Researcher: The target is a cytoplasmic protein from Sphingomonas.

Target sequence: MDDTARVWTIGRLAEALGAGEHSAELSVERVGDVLRVTMHEHGDLAVFLSVAGEQIVVSSLLWPVAEMDDAAAFNHFLLKAQKLVPLSNFAITEVDGREYYELIGELSIESTLRTILIELRVLAHNALDAAADLRHAFAAA

Starting binder sequence: MISLKDRVPLVVFLLKQFFRWNGLDEDILSVLVSFVNGGGSFEESFEEIRDEIFEIFEILEEFGDSPQAKLLKELLEEFMDYLEEKHKKRR

Structure prediction before any mutation:
Amino acid sequence: MDDTARVWTIGRLAEALGAGEHSAELSVERVGDVLRVTMHEHGDLAVFLSVAGEQIVVSSLLWPVAEMDDAAAFNHFLLKAQKLVPLSNFAITEVDGREYYELIGELSIESTLRTILIELRVLAHNALDAAADLRHAFAAA
Amino acid sequence: MISLKDRVPLVVFLLKQFFRWNGLDEDILSVLVSFVNGGGSFEESFEEIRDEIFEIFEILEEFGDSPQAKLLKELLEEFMDYLEEKHKKRR
């Protein structure tokens, strides 16, 4: 296998993840240069994959930052606790002029498919837990 | 600054990640998870919550100087102090 065959592109990711052996666990839709992966065992959560240079970026959108009662304090605590969140990190991204929390993961384009699947599962589980445990507990009244 | 009350859901979230990642039985966290999700009142659950926290402390002690276990123990100690303070005021 040469080096070009061992690096992921968005097209190769779509083909590998869309293979029939994964269909009970996830489904894949290509939307431009991004893959929308639906995690069937995680409440059909949408997880997005893209390739940025030598990285596969894995992301799931959480909830708007504006929902938080004290976002600055919440953000500070999340940064202090990041080492306890396996294979994913909290970040803030902008969608249509609004800031949202997201969970992100970053993998090498040389990662095995197995590593990519582990990342998808762990990040999806963490996103569901975050929404269940954190979103409403810290929300503005 | 996040109040001690508001830190509980974050601590529970972090405990769930730690237990799952280390292959620990997540059912040990069930009382705390129910409390965070609004499944019971503090008054009705104090002793169950306290007992579960003590069990979690014993489990975390098995991880020695792990930075993750140390942080969780610190957060749980702060939470336990909060619960005991709140319980005393209601007597």
């Amino acid at each position: 296998m040469d080096d070009t065959a061992r690096v992921w592109t968005i097209g190769r990711l779509a083909e590998a993840l869309g293979a029939g052996e994964h269909s009970a666990e996830l489904s894949v839709e290509r939307v431009g240069d991004v893959l929308r992966v639906t995690m069937h065992e995680h409440g059909d959560l949408a997880v997005f994959l893209s390739v940025a240079g030598e990285q596969i970026v894995v992301s799931s959108l959480l909830w708007p930052v504006a929902e938080m009662d004290d976002a600055a304090a919440f953000n500070h605590f999340l940064l202090k606790a990041q080492k306890l969140v396996p294979l994913s990190n909290f970040a803030i991204t902008e969608v249509d002029g609004r800031e949202y929390y997201e969970l992100i993961g970053e993998l090498s384009i040389e990662s095995t498919l197995r590593t990519i699947l582990i990342e998808l599962r762990v990040l999806a589980h963490n996103a569901l837990d975050a929404a269940a445990d954190l979103r409403h507990a810290f929300a503005a009244a | 600054m996040i109040s001690l009350k508001d830190r509980v859901p974050l601590v529970v979230f972090l405990l769930k990640q730690f237990f799952r990642w280390n292959g620990l039985d997540e059912d040990i966290l069930s009382v705390l998870v129910s409390f965070v999700n609004g499944g019971g009142s503090f008054e009705e659950s104090f002793e169950e919550i306290r007992d579960e926290i003590f069990e979690i402390f014993e489990i975390l002690e098995e991880f020695g100087d792990s930075p993750q276990a140390k942080l969780l123990k610190e957060l749980l100690e702060e939470f336990m102090d909060y619960l005991e303070e709140k319980h005393k005021k209601r007597r």

Modeller: All structures and changes in binding here are predictions, not measurements.

Researcher: In the first round, might the binder with R20L and P67D be expected to bind more poorly?

Modeller: Yes, poorer binding is expected, so the starting design stays. In binder helix 1, Arg20 hydrogen-bonds to the target's His125 and Asn126 and forms a salt bridge with Asp129. In helix 4, Pro67 only grazes target Lys83. The variant cannot be placed reliably, and neither substitution can be singled out.

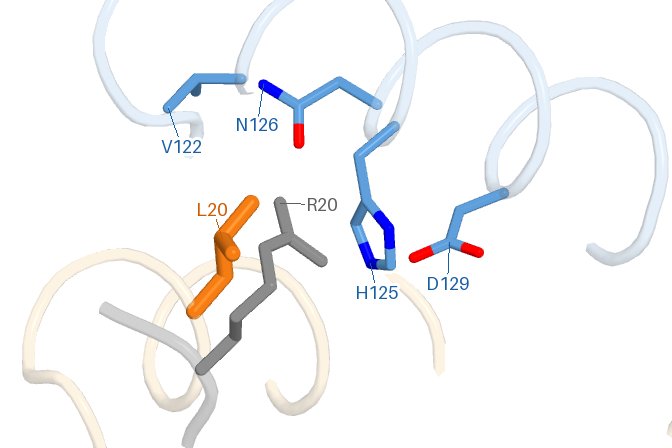
R20L near target Val122, His125, Asn126 and Asp129, with the old side chain gray, the new one orange and target residues blue. Each close-up shows one of several predicted models, with close polar atoms joined by dashes; the text follows the consensus of the predictions, so the two can differ.

Researcher: Can you tell me whether D6E with R7K improves or worsens binding?

Modeller: Neither; the pair is predicted to be neutral and is not kept. In helix 1, Glu6 retains Asp6's contact with target Phe138 but sits near the target's similarly charged Asp69. Lys7 loses Arg7's packing against target Phe77. These shifts seem tolerable together.

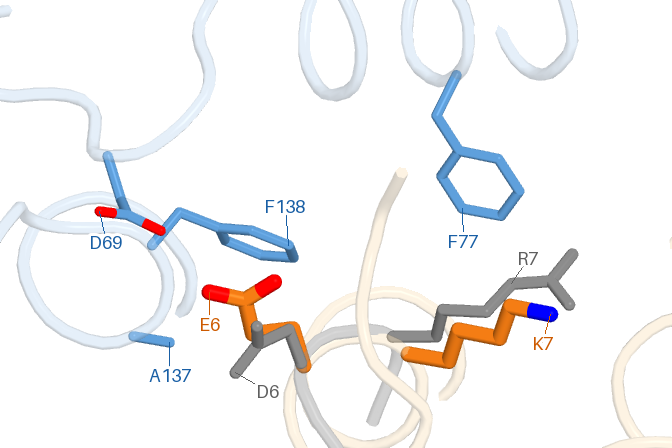
D6E and R7K with target Asp69, Phe77, Ala137 and Phe138.

Researcher: What's the binding verdict on M1D with P9F?

Modeller: Indifferent: no real change is predicted, so neither is adopted. Met1, in the binder's opening loop, has a backbone hydrogen bond to target Asp70 that Asp1 lacks. In helix 1, Pro9 rests on target Ala137 and Phe138, whereas Phe9 meets target Asp133. Gains elsewhere, including a salt bridge from binder Glu78 to target Lys80, may compensate.

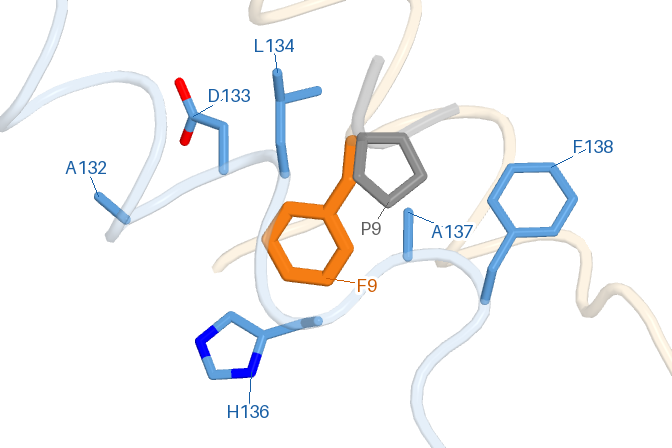
P9F with target residues including Asp133, Ala137 and Phe138.

Researcher: Claim: the V12T variant and the best design so far bind about equally. True or false?

Modeller: True, as modelled, so Val12 stays. It only brushes target Asp133 from helix 1, and threonine makes no lasting contact, suggesting a peripheral position.

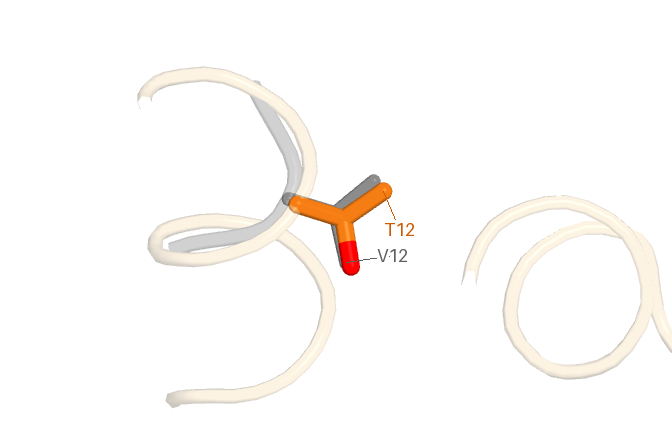
V12T, with no target residue close enough to draw.

Researcher: Might M1F with Q68E weaken binding?

Modeller: No; predicted binding is similar, and the pair is left behind. Phe1 loses the backbone bond to target Asp70. In helix 4, Glu68 lies against target Lys83 and Leu84 just as glutamine does, without forming a salt bridge.

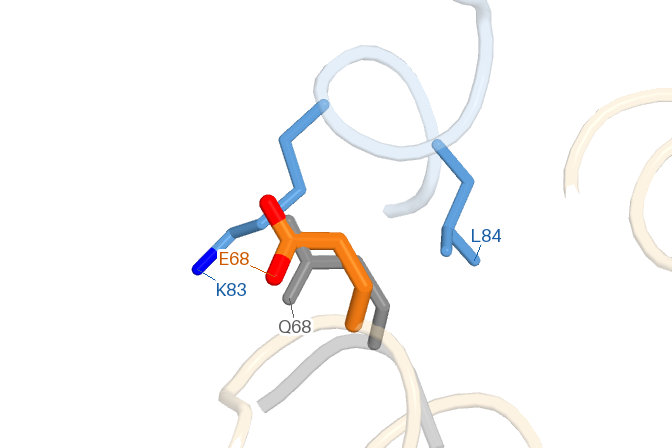
Q68E beside target Lys83 and Leu84.

Researcher: Does R20Y improve or worsen binding?

Modeller: It improves predicted binding and is carried forward. Arginine's hydrogen bonds and salt bridge give way to tyrosine packing against target Val122 and His125, and binder Trp21 also reaches Val122. An aromatic ring plausibly suits this patch better. Losing arginine's polar bonds is therefore not enough to explain the first round.

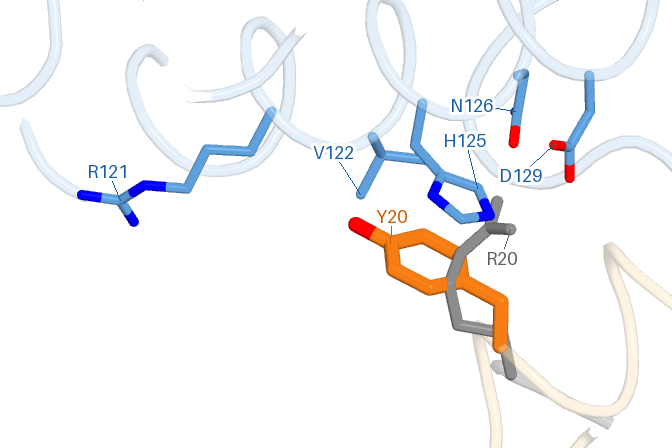
R20Y with target Arg121, Val122, His125, Asn126 and Asp129.

Researcher: What's the verdict on K16E?

Modeller: Unfavorable: much weaker binding is predicted, so Lys16 stays. From helix 1, it forms salt bridges with target Asp129 and Asp133. The variant has no dependable binding geometry, but glutamate would presumably turn that attraction into repulsion.

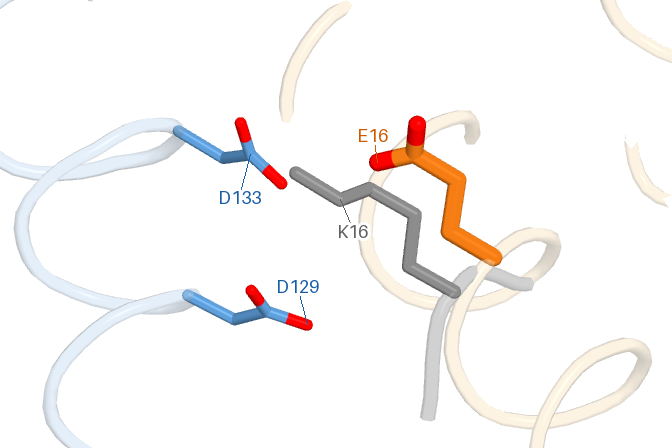
K16E beside target Asp129 and Asp133.

Researcher: Claim: F13L with W21I leaves binding about the same. True or false?

Modeller: False; computed binding is far worse, and both are dropped. In helix 1, Phe13 nestles among target Phe90, Asp129, Ala130, Asp133 and Leu134, while Trp21 covers target Pro86, Leu87 and Val122. The variant's placement is uncertain. Smaller side chains may leave gaps, but this round cannot separate their effects.

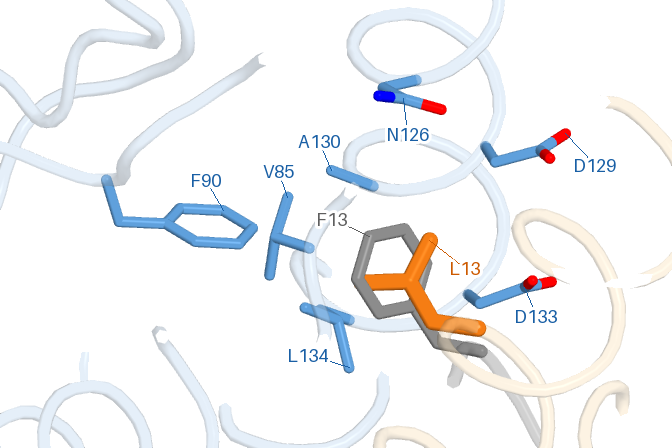
F13L with target residues including Phe90, Ala130 and Leu134.

Researcher: Might the Q17R variant be expected to bind more poorly?

Modeller: No; it is expected to bind far better and becomes the best design so far. Gln17, in helix 1, touches target Pro86 and Asn126 and hydrogen-bonds to Asp129. Arginine keeps that packing, hydrogen-bonds to Asn126 and forms a salt bridge with Asp129. Its reach and positive charge probably suit this acidic spot.

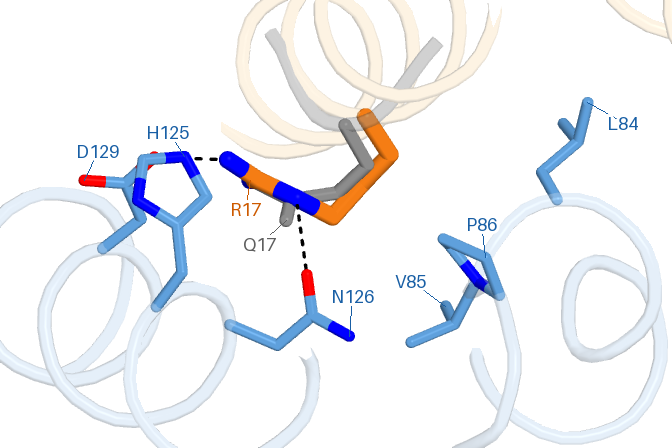
Q17R with target residues including Pro86, Asn126 and Asp129.

Researcher: Can you tell me whether P9L with L14E helps or hurts?

Modeller: It greatly worsens predicted binding, so neither is kept. Binder Pro9 contacts target Ala137 and Phe138, and Leu14, also in helix 1, contacts target Ala81 and Leu84. No trustworthy arrangement emerges for the variant. A charge against that nonpolar patch could be costly, though P9L may contribute.

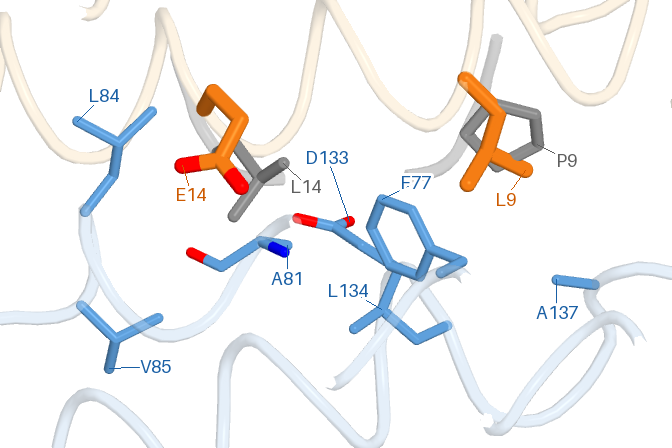
P9L and L14E with target residues including Ala81, Leu84 and Ala137.

Researcher: What's the binding verdict on F13L alone?

Modeller: Unfavorable: far weaker binding is predicted even with Trp21 intact, so Phe13 stays. The new contacts cannot be assigned, but leucine probably fails to fill the space the ring occupies by target Phe90, Ala130 and Leu134.

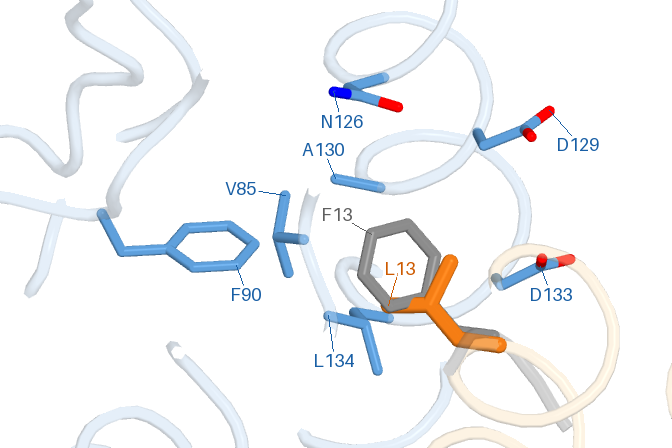
F13L amid target residues including Phe90, Asp129, Ala130 and Leu134.

Researcher: Claim: the variant with R7E and L72Q binds about as well as the best design so far. True or false?

Modeller: False; it is predicted to bind worse and is set aside. Glu7 loses Arg7's contact with target Phe77, and binder Pro9 slips off target Phe138. In helix 4, Gln72 still touches target Leu84, but replaces a nonpolar partner with a polar one. Either substitution could be responsible.

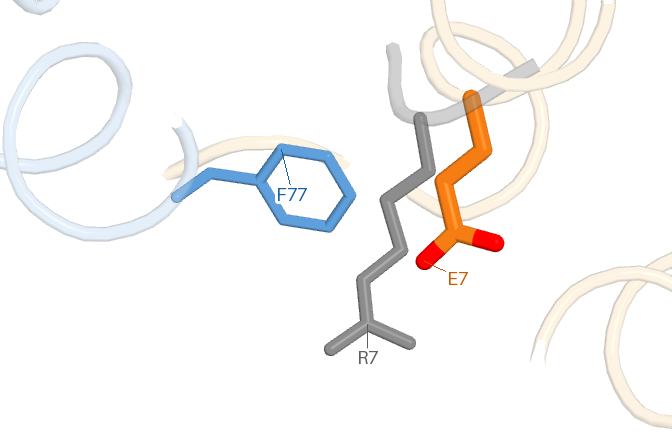
R7E beside target Phe77.

Researcher: Might I2L with E52T give poorer binding?

Modeller: No; better binding is expected, and both are carried forward. In the opening loop, Ile2 touches target Ala73 and Phe74, whereas Leu2 reaches Ala73, Phe77 and Phe138. Binder Leu10 gains target Phe74, and binder Leu14 gains target Phe77. Position 52, in helix 3, has no persistent target contact either way. Snugger hydrophobic packing is plausible, but neither substitution is tested alone.

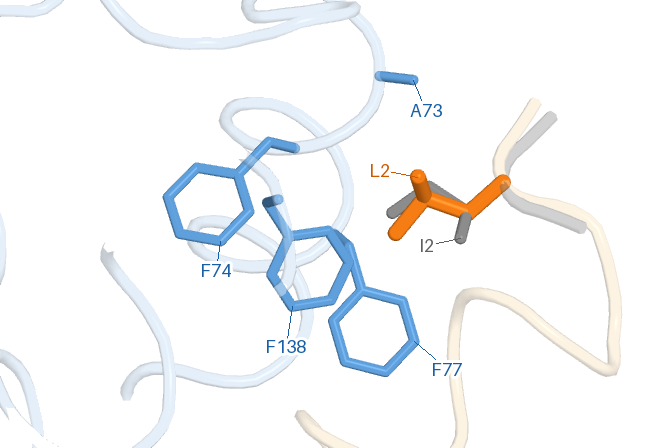
I2L with target Ala73, Phe74, Phe77 and Phe138.

Researcher: Does L10V with L75R improve or worsen binding?

Modeller: It sharply worsens modelled binding, so both are dropped. In helix 1, Leu10 touches target Phe74, Phe77, Leu134 and Phe138; valine retains only Phe77 and Phe138. In helix 4, Leu75 rests on target Phe77, whereas Arg75 approaches the target's positive Lys80. Binder Leu2 and Arg7 also lose Phe77. Looser packing and repulsion may both matter.

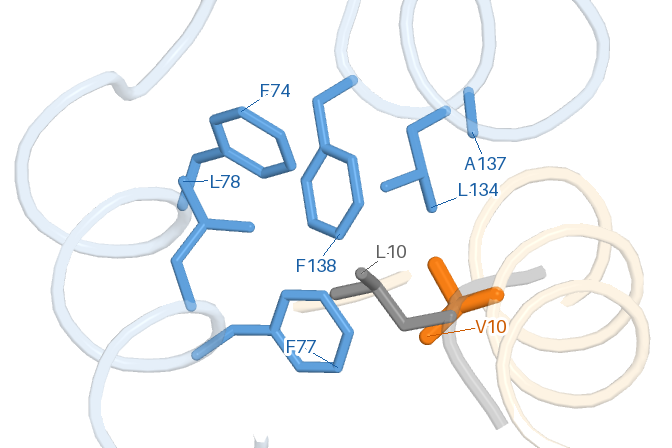
L10V with target residues including Phe74, Phe77, Leu134 and Phe138.

Researcher: What's the verdict on P9S?

Modeller: Unfavorable: weaker binding is predicted, so Pro9 stays. Proline sits against target Ala137 and Phe138, while serine merely skims the surface, and binder Arg7 and Leu75 lose target Phe77. Since phenylalanine is tolerated here alongside M1D, nonpolar contact may matter more than proline's particular shape.

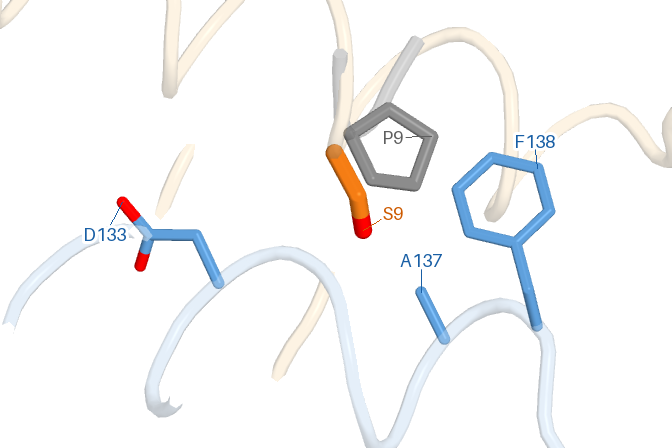
P9S with target Asp133, Ala137 and Phe138.

Researcher: Claim: L75R alone leaves binding about equal. True or false?

Modeller: False; predicted binding is worse, and Leu75 stays. Arginine still lies against target Phe77, so the contacts do not explain the loss. A charged group may simply suit that hydrophobic surface less well.

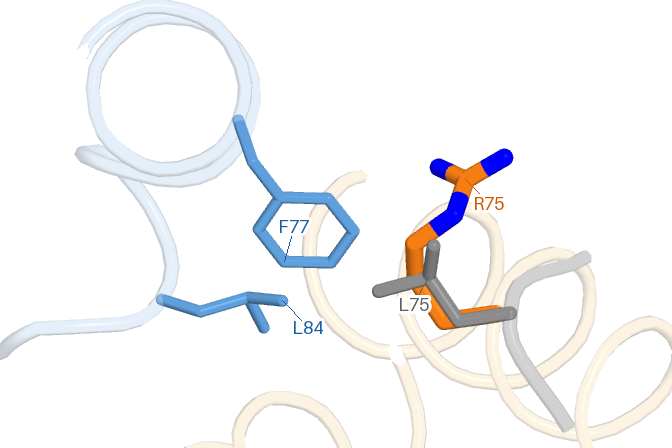
L75R beside target Phe77 and Leu84.

Researcher: Might L10V alone be expected to weaken binding?

Modeller: Yes, poorer binding is expected, so Leu10 stays. Valine keeps target Phe74 and Phe77 but loses Leu134 and Phe138, probably because it is shorter. Binder Leu14 also loses Phe77. L10V and L75R thus each weaken predicted binding, and do more harm together.

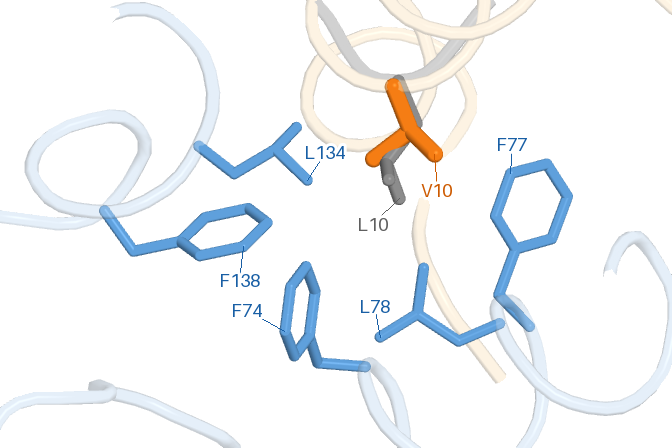
L10V among target Phe74, Phe77, Leu78, Leu134 and Phe138.

Researcher: Which design is best overall?

Modeller: The one carrying I2L, Q17R, R20Y and E52T, which is predicted to bind far better than the start, with a confidently modelled interface.

Final sequence: MLSLKDRVPLVVFLLKRFFYWNGLDEDILSVLVSFVNGGGSFEESFEEIRDTIFEIFEILEEFGDSPQAKLLKELLEEFMDYLEEKHKKRR

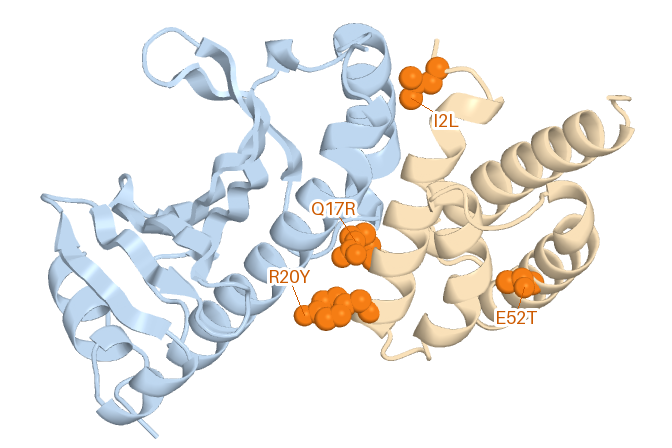
The final complex, with the target pale blue, the binder pale orange and side chains that differ from the start as orange spheres.

Researcher: What does this target want from a binder?

Modeller: The predictions favor an interface carried by binder helix 1, supported by the opening loop and helix 4. Positive side chains at binder positions 16 and 17 suit the acidic patch of target Asp129 and Asp133. Aromatic rings are favored at 13, by target Phe90, and at 20, by target Val122 and His125. Leucines at 10 and 75 suit the hydrophobic surface around target Phe77, and Pro9 adds nonpolar contact nearby. Binder Leu2, Leu14, Trp21 and Leu72 also cover nonpolar patches, though their evidence comes only from paired substitutions.

The predictions disfavor a negative charge at 16, smaller side chains at 10 or 13, serine at 9 and arginine at 75. Less certainly, they argue against polar or charged replacements at 14 and 72.